# Nanobody mutations against a DUF1934 domain-containing protein

The nanobody covered a surface of β-strands and adjoining loops on a DUF1934 domain-containing protein, where aromatic and aliphatic side chains lay beside charged ones. All structures and binding outcomes described here were computed, and none was measured.

Target: MNCLITIHDMHLTDGRPERSEMITNAYIEGSAGHYTVRYNEPSDEMKGCRTCISVTGGCCVEITREGAYNTVMKIEKGRRNICCYSTPVGNFMMGISGYMVASEFKAGRLIKLEFAYELDAEGTLLSKNRIRITAEKNIL

Starting nanobody: QLQLVESGGGLVQAGGSMRLSCAASGTISNFAFGWHRQAPGKQRELVAKIFLGTSDADDSVKGRFTISRDNTKNTVYLQMNSLKVEDTAVYYCAAVRISGYRKTYWGQGTQVTVSS

Co-folded model of the target and the binder:
């Protein structure tokens, strides 16, 4: 199911917010119990990377990026998961501590996915992050 | 926008030491850094990386090269000891923001030439 999604990112580092918004075509499939959102990264830096966001039980978000930089992030409320963060300057082990997941998937359609997590390295807090994804009606 | 300028390269005899510097145009605390090198006719390779208090070096230079950072000076260093002719290359500093919007910043490179 092809649709337009809007991804609104907010990253808070040392009390300084950094916001971005991205609109892209995505392929969404599944049900309220388990769905995926697939899209190609449109930014110049991430060109050629593909992203899959997998949502299970409305409470577990797994983000997989494939291409030049391969990354798997798991966001679960109340849990810290380890992520190998792949970059041109090497791989780094990061902690992902989820503190909010809100999923609205109704009648085969994504309405809104929102999740928030803290990113740490070796227990040192790096940032607090909040991502909101909304989908427009099917364009097919 | 982060700008990186490498310095400290030049000519050195085998067995000698050299310290490279990578000066950043802004605060570096939330960046991971790497030193890469590219020898004539070869692909660019990562030789050392650092993020926060954790650093590592490629096996080919481990024990000889040490990466470090000084966040108060917005500078990253590569200490190169026991230099060999095969260490001759252009050395590049690279930085990536670990959190938030991902972007990779590269310096223009500094030549290191090791003579026998």
């Amino acid at each position: 199911m092809n649709c337009l999604i809007t991804i609104h990112d907010m990253h808070l580092t040392d009390g300084r917010p950094e916001r971005s918004e991205m609109i892209t075509n995505a392929y969404i499939e599944g049900s309220a119990g388990h769905y995926t959102v697939r899209y190609n990264e449109p930014s110049d830096e991430m060109k050629g990377c593909r992203t899959c966001i997998s949502v299970t039980g409305g409470c577990c978000v797994e983000i997989t990026r494939e291409g030049a930089y391969n990354t798997v992030m798991k966001i679960e409320k109340g849990r810290r998961n380890i992520c190998c963060y792949s970059t041109p300057v090497g791989n780094f082990m990061m902690g992902i501590s989820g503190y909010m997941v809100a999923s609205e998937f109704k009648a085969g359609r994504l309405i809104k996915l929102e999740f928030a997590y803290e990113l740490d390295a070796e227990g040192t807090l790096l940032s607090k992050n909040r991502i909101r994804i909304t989908a427009e009606k099917n364009i097919l | 926008q982060l700008q990186l300028v490498e310095s400290g390269g030049g000519l050195v005899q085998a067995g000698g030491s050299m310290r490279l510097s990578c000066a950043a145009s802004g605060t570096i605390s939330n960046f991971a850094f790497g030193w890469h090198r590219q020898a004539p006719g070869k692909q660019r390779e990562l030789v050392a990386k650092i993020f926060l208090g954790t650093s590592d070096a490629d096996d080919s230079v481990k024990g000889r090269f040490t990466i470090s950072r000084d966040n108060t000076k917005n500078t990253v260093y590569l200490q190169m000891n026991s230099l060999k002719v095969e260490d001759t290359a252009v050395y590049y500093c690279a930085a990536v923001r670990i959190s938030g919007y991902r972007k990779t910043y590269w310096g223009q490179g500094t030549q290191v030439t090791v003579s026998s």

Numbering runs sequentially along each chain and follows no antibody scheme. Each step mutated the baseline, the best nanobody so far.

## The Tyr85–Met94 stretch of the target and its surroundings

Step 1 combined Gly34→Val in CDR1 with Arg97→Met and Thr104→Asn in CDR3, and ranked worse. Thr104 had hydrogen-bonded to target Glu45 and rested against Pro88, while the other two only grazed the target. The variant could not be placed reliably, leaving the cause unclear.

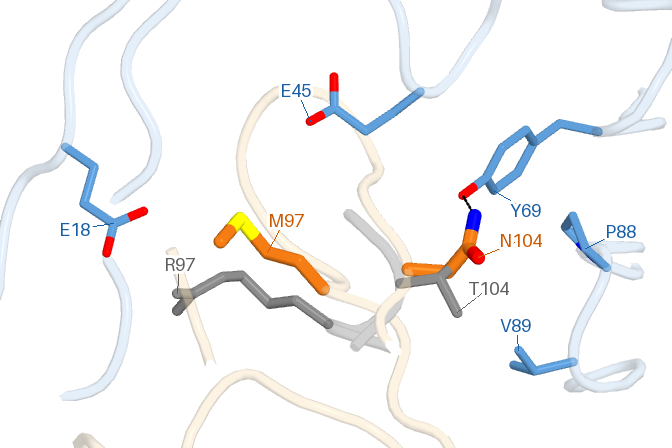
Thr104→Asn and Arg97→Met near target Glu18, Glu45 and Pro88, with old side chains gray, new ones orange and target residues blue. Dashes in these pictures mark polar contacts in a single prediction; some don't hold up in repeat predictions, and the text doesn't count them.

Step 2, Asn30→Leu in CDR1 with Ala95→Phe and Ile98→Tyr in CDR3, was disfavored by the calculation. Of these residues, only Ile98 had made substantial contact, against target Tyr85, Met94 and Leu119. Tyrosine may have suited that hydrophobic patch poorly, but no dependable pose emerged.

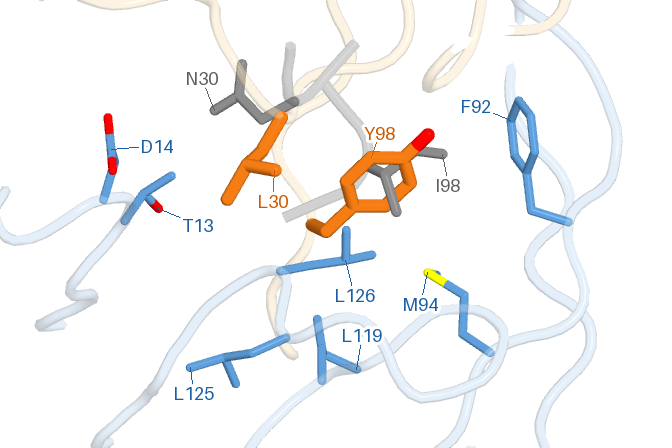
Ile98→Tyr and Asn30→Leu near target Thr13, Met94 and Leu119.

In step 3, Ala32→Leu in CDR1 with Ile98→Met ranked far worse. Ala32 had lain against target Phe92, where leucine might not fit, and methionine replaced a compact branched side chain with a flexible one. The uncertain pose confirmed neither explanation.

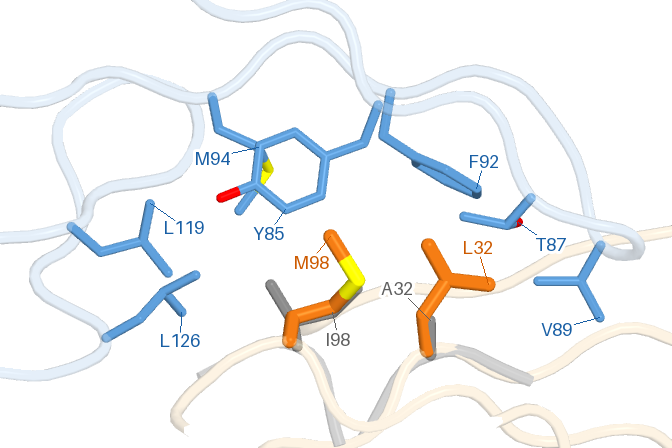
Ile98→Met and Ala32→Leu near target Tyr85, Phe92 and Met94.

Step 4 made Gly34→Ile, Lys49→Phe in CDR2 and Tyr101→Ser in CDR3, and predicted affinity decreased. Lys49 had hydrogen-bonded to the backbone of target Asn91, which a phenylalanine side chain cannot do. The other positions had been peripheral, and the new contacts were unresolved.

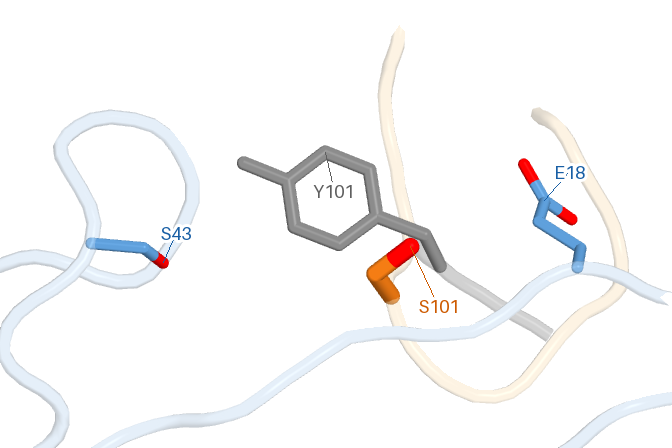
Tyr101→Ser, laid onto the earlier pose, near target Glu18 and Ser43.

Ala32→Met with Tyr101→His, step 5, was predicted to diminish binding. No trustworthy pose resulted, but this second loss with a larger residue 32 suggested limited room beside target Phe92.

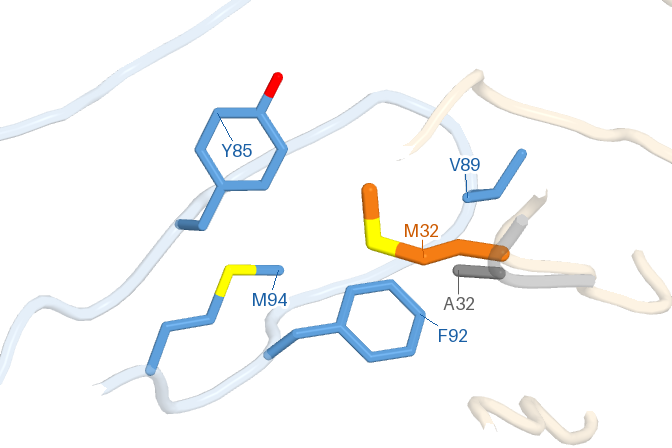
Ala32→Met near target Val89, Phe92 and Met94.

Step 6, Arg102→Trp in CDR3, ranked about the same and was not kept. Arginine had hydrogen-bonded to the backbone of target Ser86 but sat near the like charge of Arg65. Tryptophan instead lay against target Met46, Tyr69, Tyr85 and Pro88, apparently an even trade.

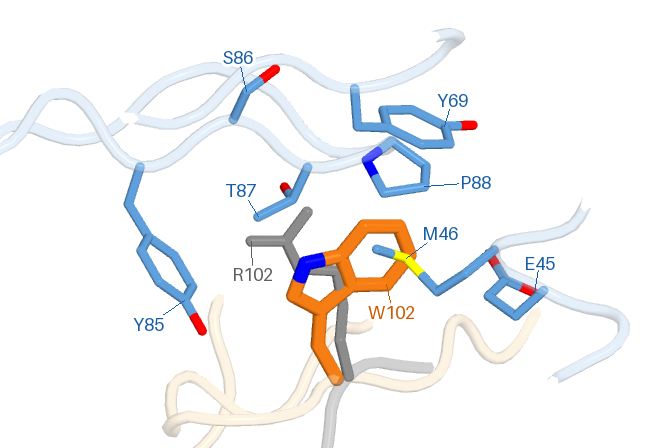
Arg102→Trp near target Met46, Tyr69 and Tyr85.

The calculation for step 7, Phe51→Tyr in CDR2 with Thr104→Leu, disfavored the pair. Phe51 had nestled among target Phe92, Met94, Ala121 and Leu126. Burying a hydroxyl there, or losing the threonine hydroxyl beside target Glu45, could have been costly, though the pose was unreliable.

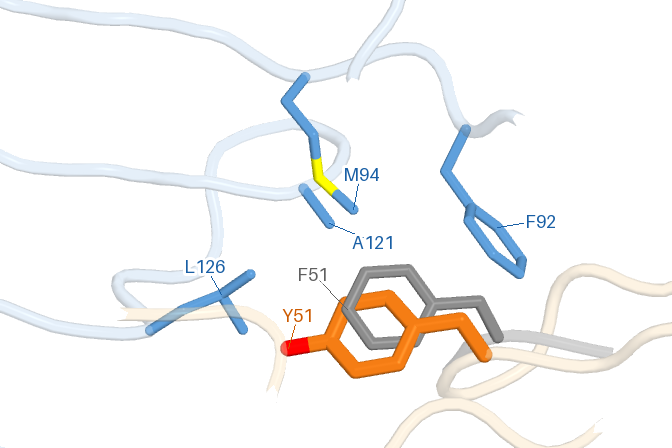
Phe51→Tyr near target Phe92, Met94, Ala121 and Leu126.

## The strands beside CDR3

Step 8, Ser99→Gly in CDR3, ranked better and replaced the starting design as baseline. Serine had only brushed target Leu119 and Ser127, whereas glycine formed backbone hydrogen bonds to Thr13 and Ser127. Its flexibility may have let the loop settle, although binder Leu52 left target Leu126.

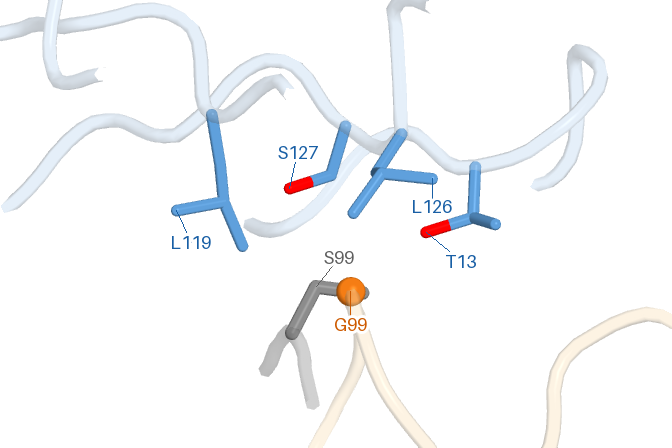
Ser99→Gly near target Thr13, Leu119 and Ser127.

Phe51→Leu, Tyr101→Arg and Arg102→Phe, step 9, were together predicted to boost binding, and all were kept. Leu51 retained its hydrophobic partners except target Leu126, and Arg101 leaned on target Ser20. Phe102 gave up the bond to target Ser86 and lay against Met46, Tyr69, Tyr85 and Thr87, a plausible home for a ring. No single mutation could be credited.

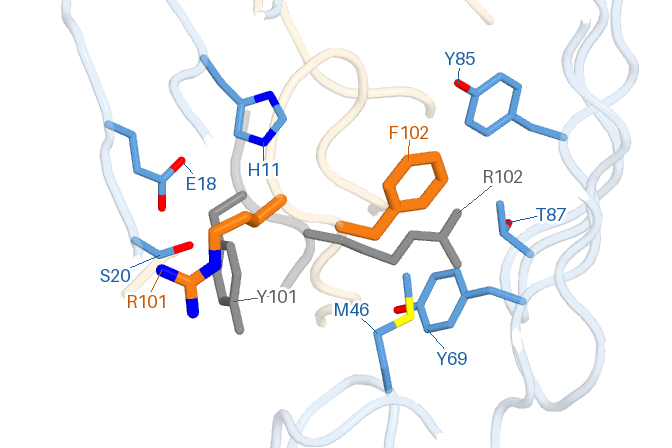
Tyr101→Arg and Arg102→Phe near target Ser20, Tyr69 and Tyr85.

Step 10 paired Asn30→Lys with Gly100→Asn in CDR3, and predicted affinity increased greatly. Residue 30 exchanged contact with target Thr13 for a salt bridge to Asp14, a hydrogen bond to the Leu125 backbone and packing against Leu126. Where glycine had hardly made contact, Asn100 hydrogen-bonded to target Tyr117, touched Ile131 and made backbone bonds to Arg65 and Asn129. Either mutation could have driven the gain, and both joined the baseline.

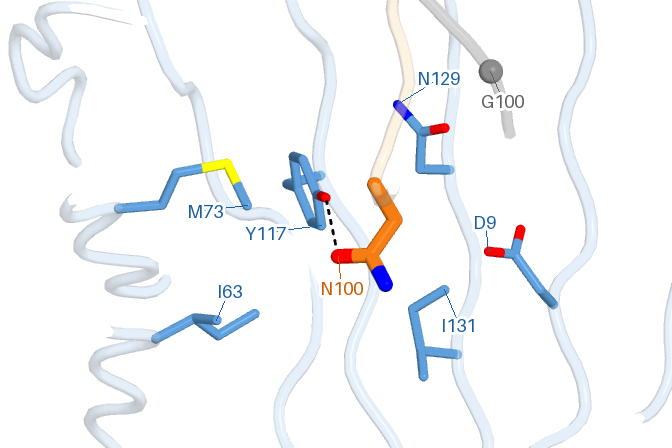
Gly100→Asn, with the old binder laid onto the new pose, near target Tyr117, Asn129 and Ile131.

## The patches around target Tyr85

Step 11, Phe102→Asn, ranked worse. The ring had contacted target Glu45, Met46, Tyr69, Tyr85, Thr87 and Pro88. Asparagine kept only Tyr85 and bonded to the Ser86 backbone, which apparently did not repay the lost packing.

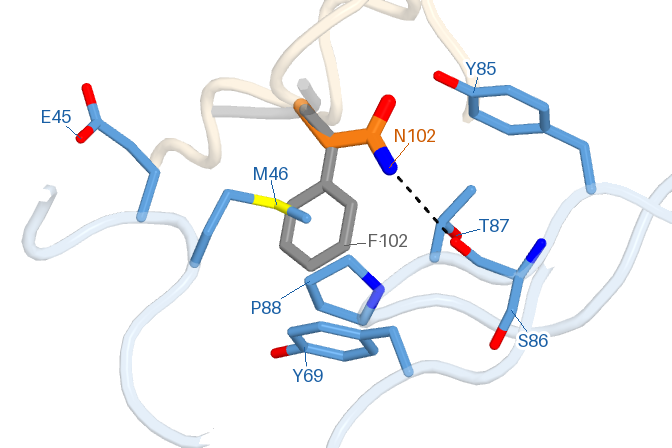
Phe102→Asn near target Met46, Tyr85 and Ser86.

Ile98→Trp, step 12, was strongly disfavored by the calculation. Tryptophan kept target Tyr85, Met94 and Leu126 and added Thr87, Phe92 and Leu119, but its backbone bond moved from Ser127 to His11. Binder Gly99 also lost its bond to target Tyr85, suggesting that the bulk displaced the loop.

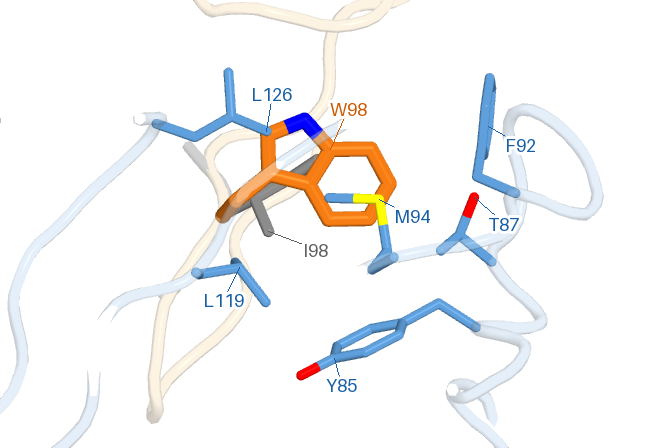
Ile98→Trp near target Tyr85, Phe92 and Met94.

Step 13 combined Phe33→Val in CDR1, Gly99→Thr and Phe102→Tyr, leaving the ranking essentially unchanged and the baseline in place. Residue 33 stayed marginal. Thr99 preserved the backbone bond to target Tyr85 while touching His11 and Ser127, and Tyr102 retained much of the ring's packing.

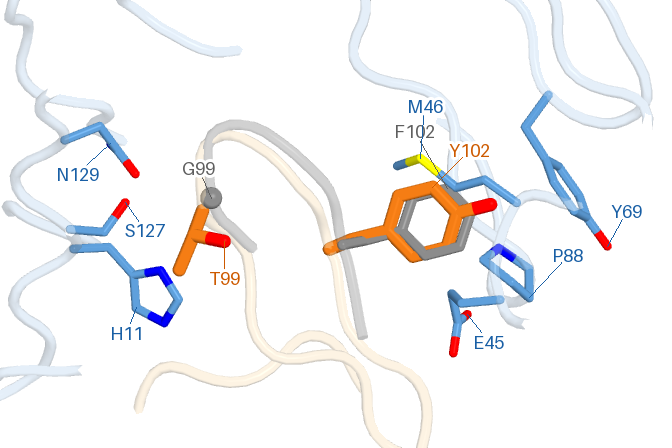
Phe102→Tyr and Gly99→Thr near target His11, Met46 and Ser127.

With Phe33→Leu, Ile98→Glu and Phe102→Leu in step 14, predicted affinity decreased sharply. Glu98 hydrogen-bonded to target His11 and Ser127 but brought a charge against Met94, Leu119 and Leu126, probably at a desolvation cost. Leu102 covered less of the target than the ring had, and Leu33 made no lasting contact.

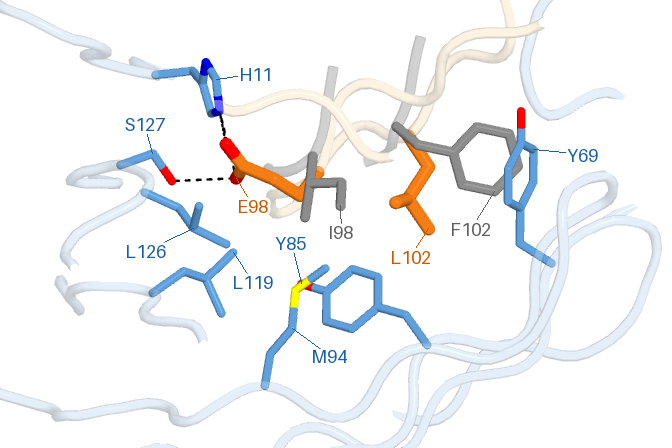
Ile98→Glu and Phe102→Leu near target His11, Tyr85 and Met94.

## The CDR2 patch and the polar flanks

Step 15, Phe33→Leu, Leu51→Tyr and Thr104→Leu, ranked far worse. Leu33 remained peripheral, and Tyr51 met the same hydrophobic partners as leucine. Leu104 lost the hydrogen bonds to target Glu45, making a backbone bond to Tyr69 instead. As in step 7, the effects of Tyr51 and Leu104 could not be separated.

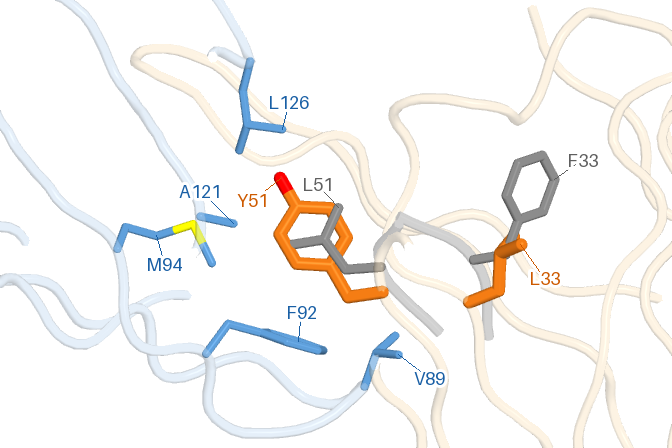
Leu51→Tyr and Phe33→Leu near target Val89, Phe92 and Met94.

In step 16, Lys49→Asp with Gly99→Tyr and Lys103→Tyr in CDR3 was predicted to diminish binding. Asp49 still bonded to target Asn91, Tyr103 met target Glu45, and Tyr99 exchanged the backbone bond to target Tyr85 for bonds to Thr13 and Glu18. Lost packing at binder Leu51 and Val96 hinted at a shifted fit.

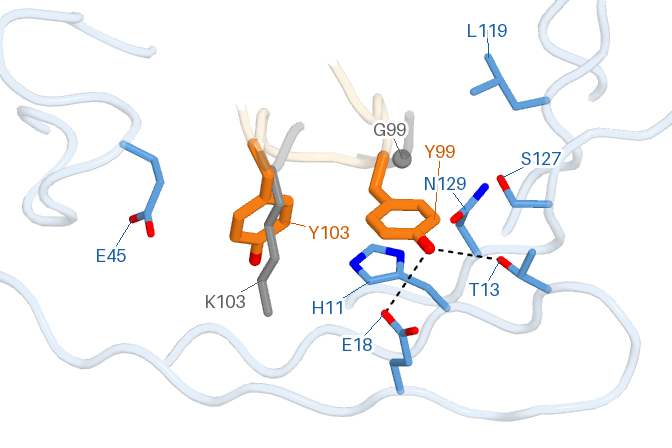
Gly99→Tyr and Lys103→Tyr near target Thr13, Glu18 and Glu45.

Gly99→Ala, step 17, ranked about level with the baseline and was not adopted. Alanine kept the backbone bond to target Tyr85 and touched His11, so a methyl group seemed tolerable, although binder Lys30 lost its salt bridge.

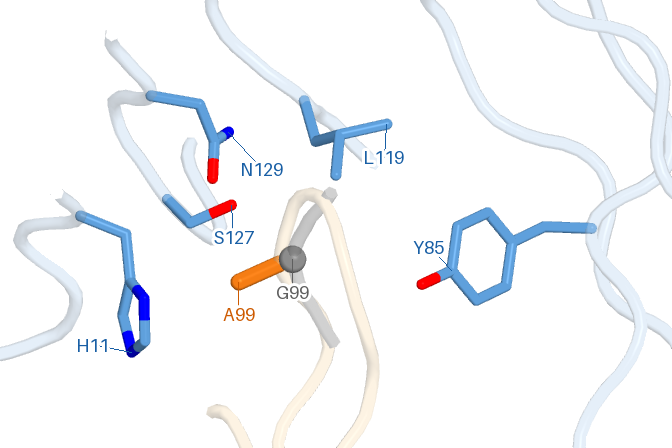
Gly99→Ala near target His11, Tyr85 and Ser127.

Step 18 made Val96→Ala, Arg101→Asp and Phe102→Thr, all in CDR3, and was heavily disfavored by the calculation. In this baseline, Arg101 formed salt bridges with target Asp9 and Glu41, which aspartate lost and would be expected to repel. Ala96 no longer reached target Thr87, and Thr102 only skimmed the ring's former site. Each loss may have contributed.

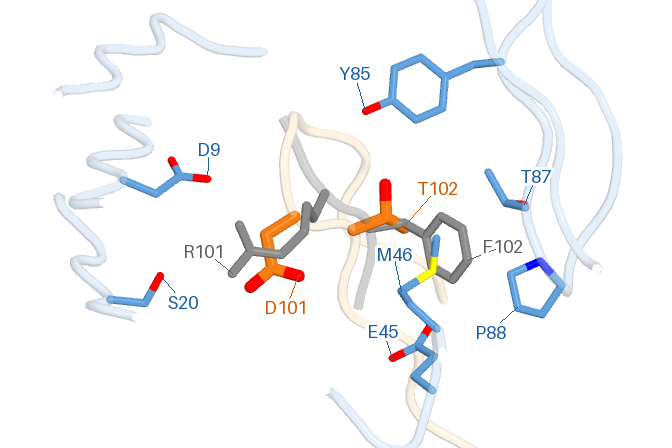
Phe102→Thr and Arg101→Asp near target Asp9, Met46 and Tyr85.

## The whole interface

The best design came from step 10 and ranked far better than the start, with a confidently predicted interface. It carried Asn30→Lys, Phe51→Leu, Ser99→Gly, Gly100→Asn, Tyr101→Arg and Arg102→Phe.

Final nanobody: QLQLVESGGGLVQAGGSMRLSCAASGTISKFAFGWHRQAPGKQRELVAKILLGTSDADDSVKGRFTISRDNTKNTVYLQMNSLKVEDTAVYYCAAVRIGNRFKTYWGQGTQVTVSS

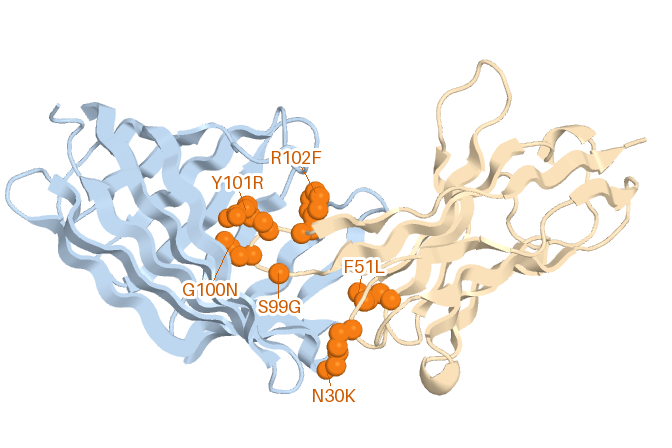
The final complex, with the target pale blue, the binder pale orange and side chains differing from the start as orange spheres.

The predictions favored a hydrophobic center of closely fitted side chains: binder Ile98 against target Tyr85 and Met94, Ala32 and Leu51 against target Phe92, and an aromatic residue 102 beside target Met46 and Tyr85. Glycine served at binder position 99, where alanine and, in combination, threonine were tolerated.

Around that center, they favored designs with matching polar groups: Lys30 and Arg101 facing target carboxylates, and Lys49, Asn100 and Thr104 hydrogen-bonding to target Asn91, Tyr117 and Glu45, respectively. None of these was tested alone.

The clearest things to avoid were tryptophan at binder position 98, despite its extra contacts, and asparagine in place of the ring at 102. Combined mutations also argued against bulk at 32, negative charge at 98 or 101, and Tyr51 together with Leu104.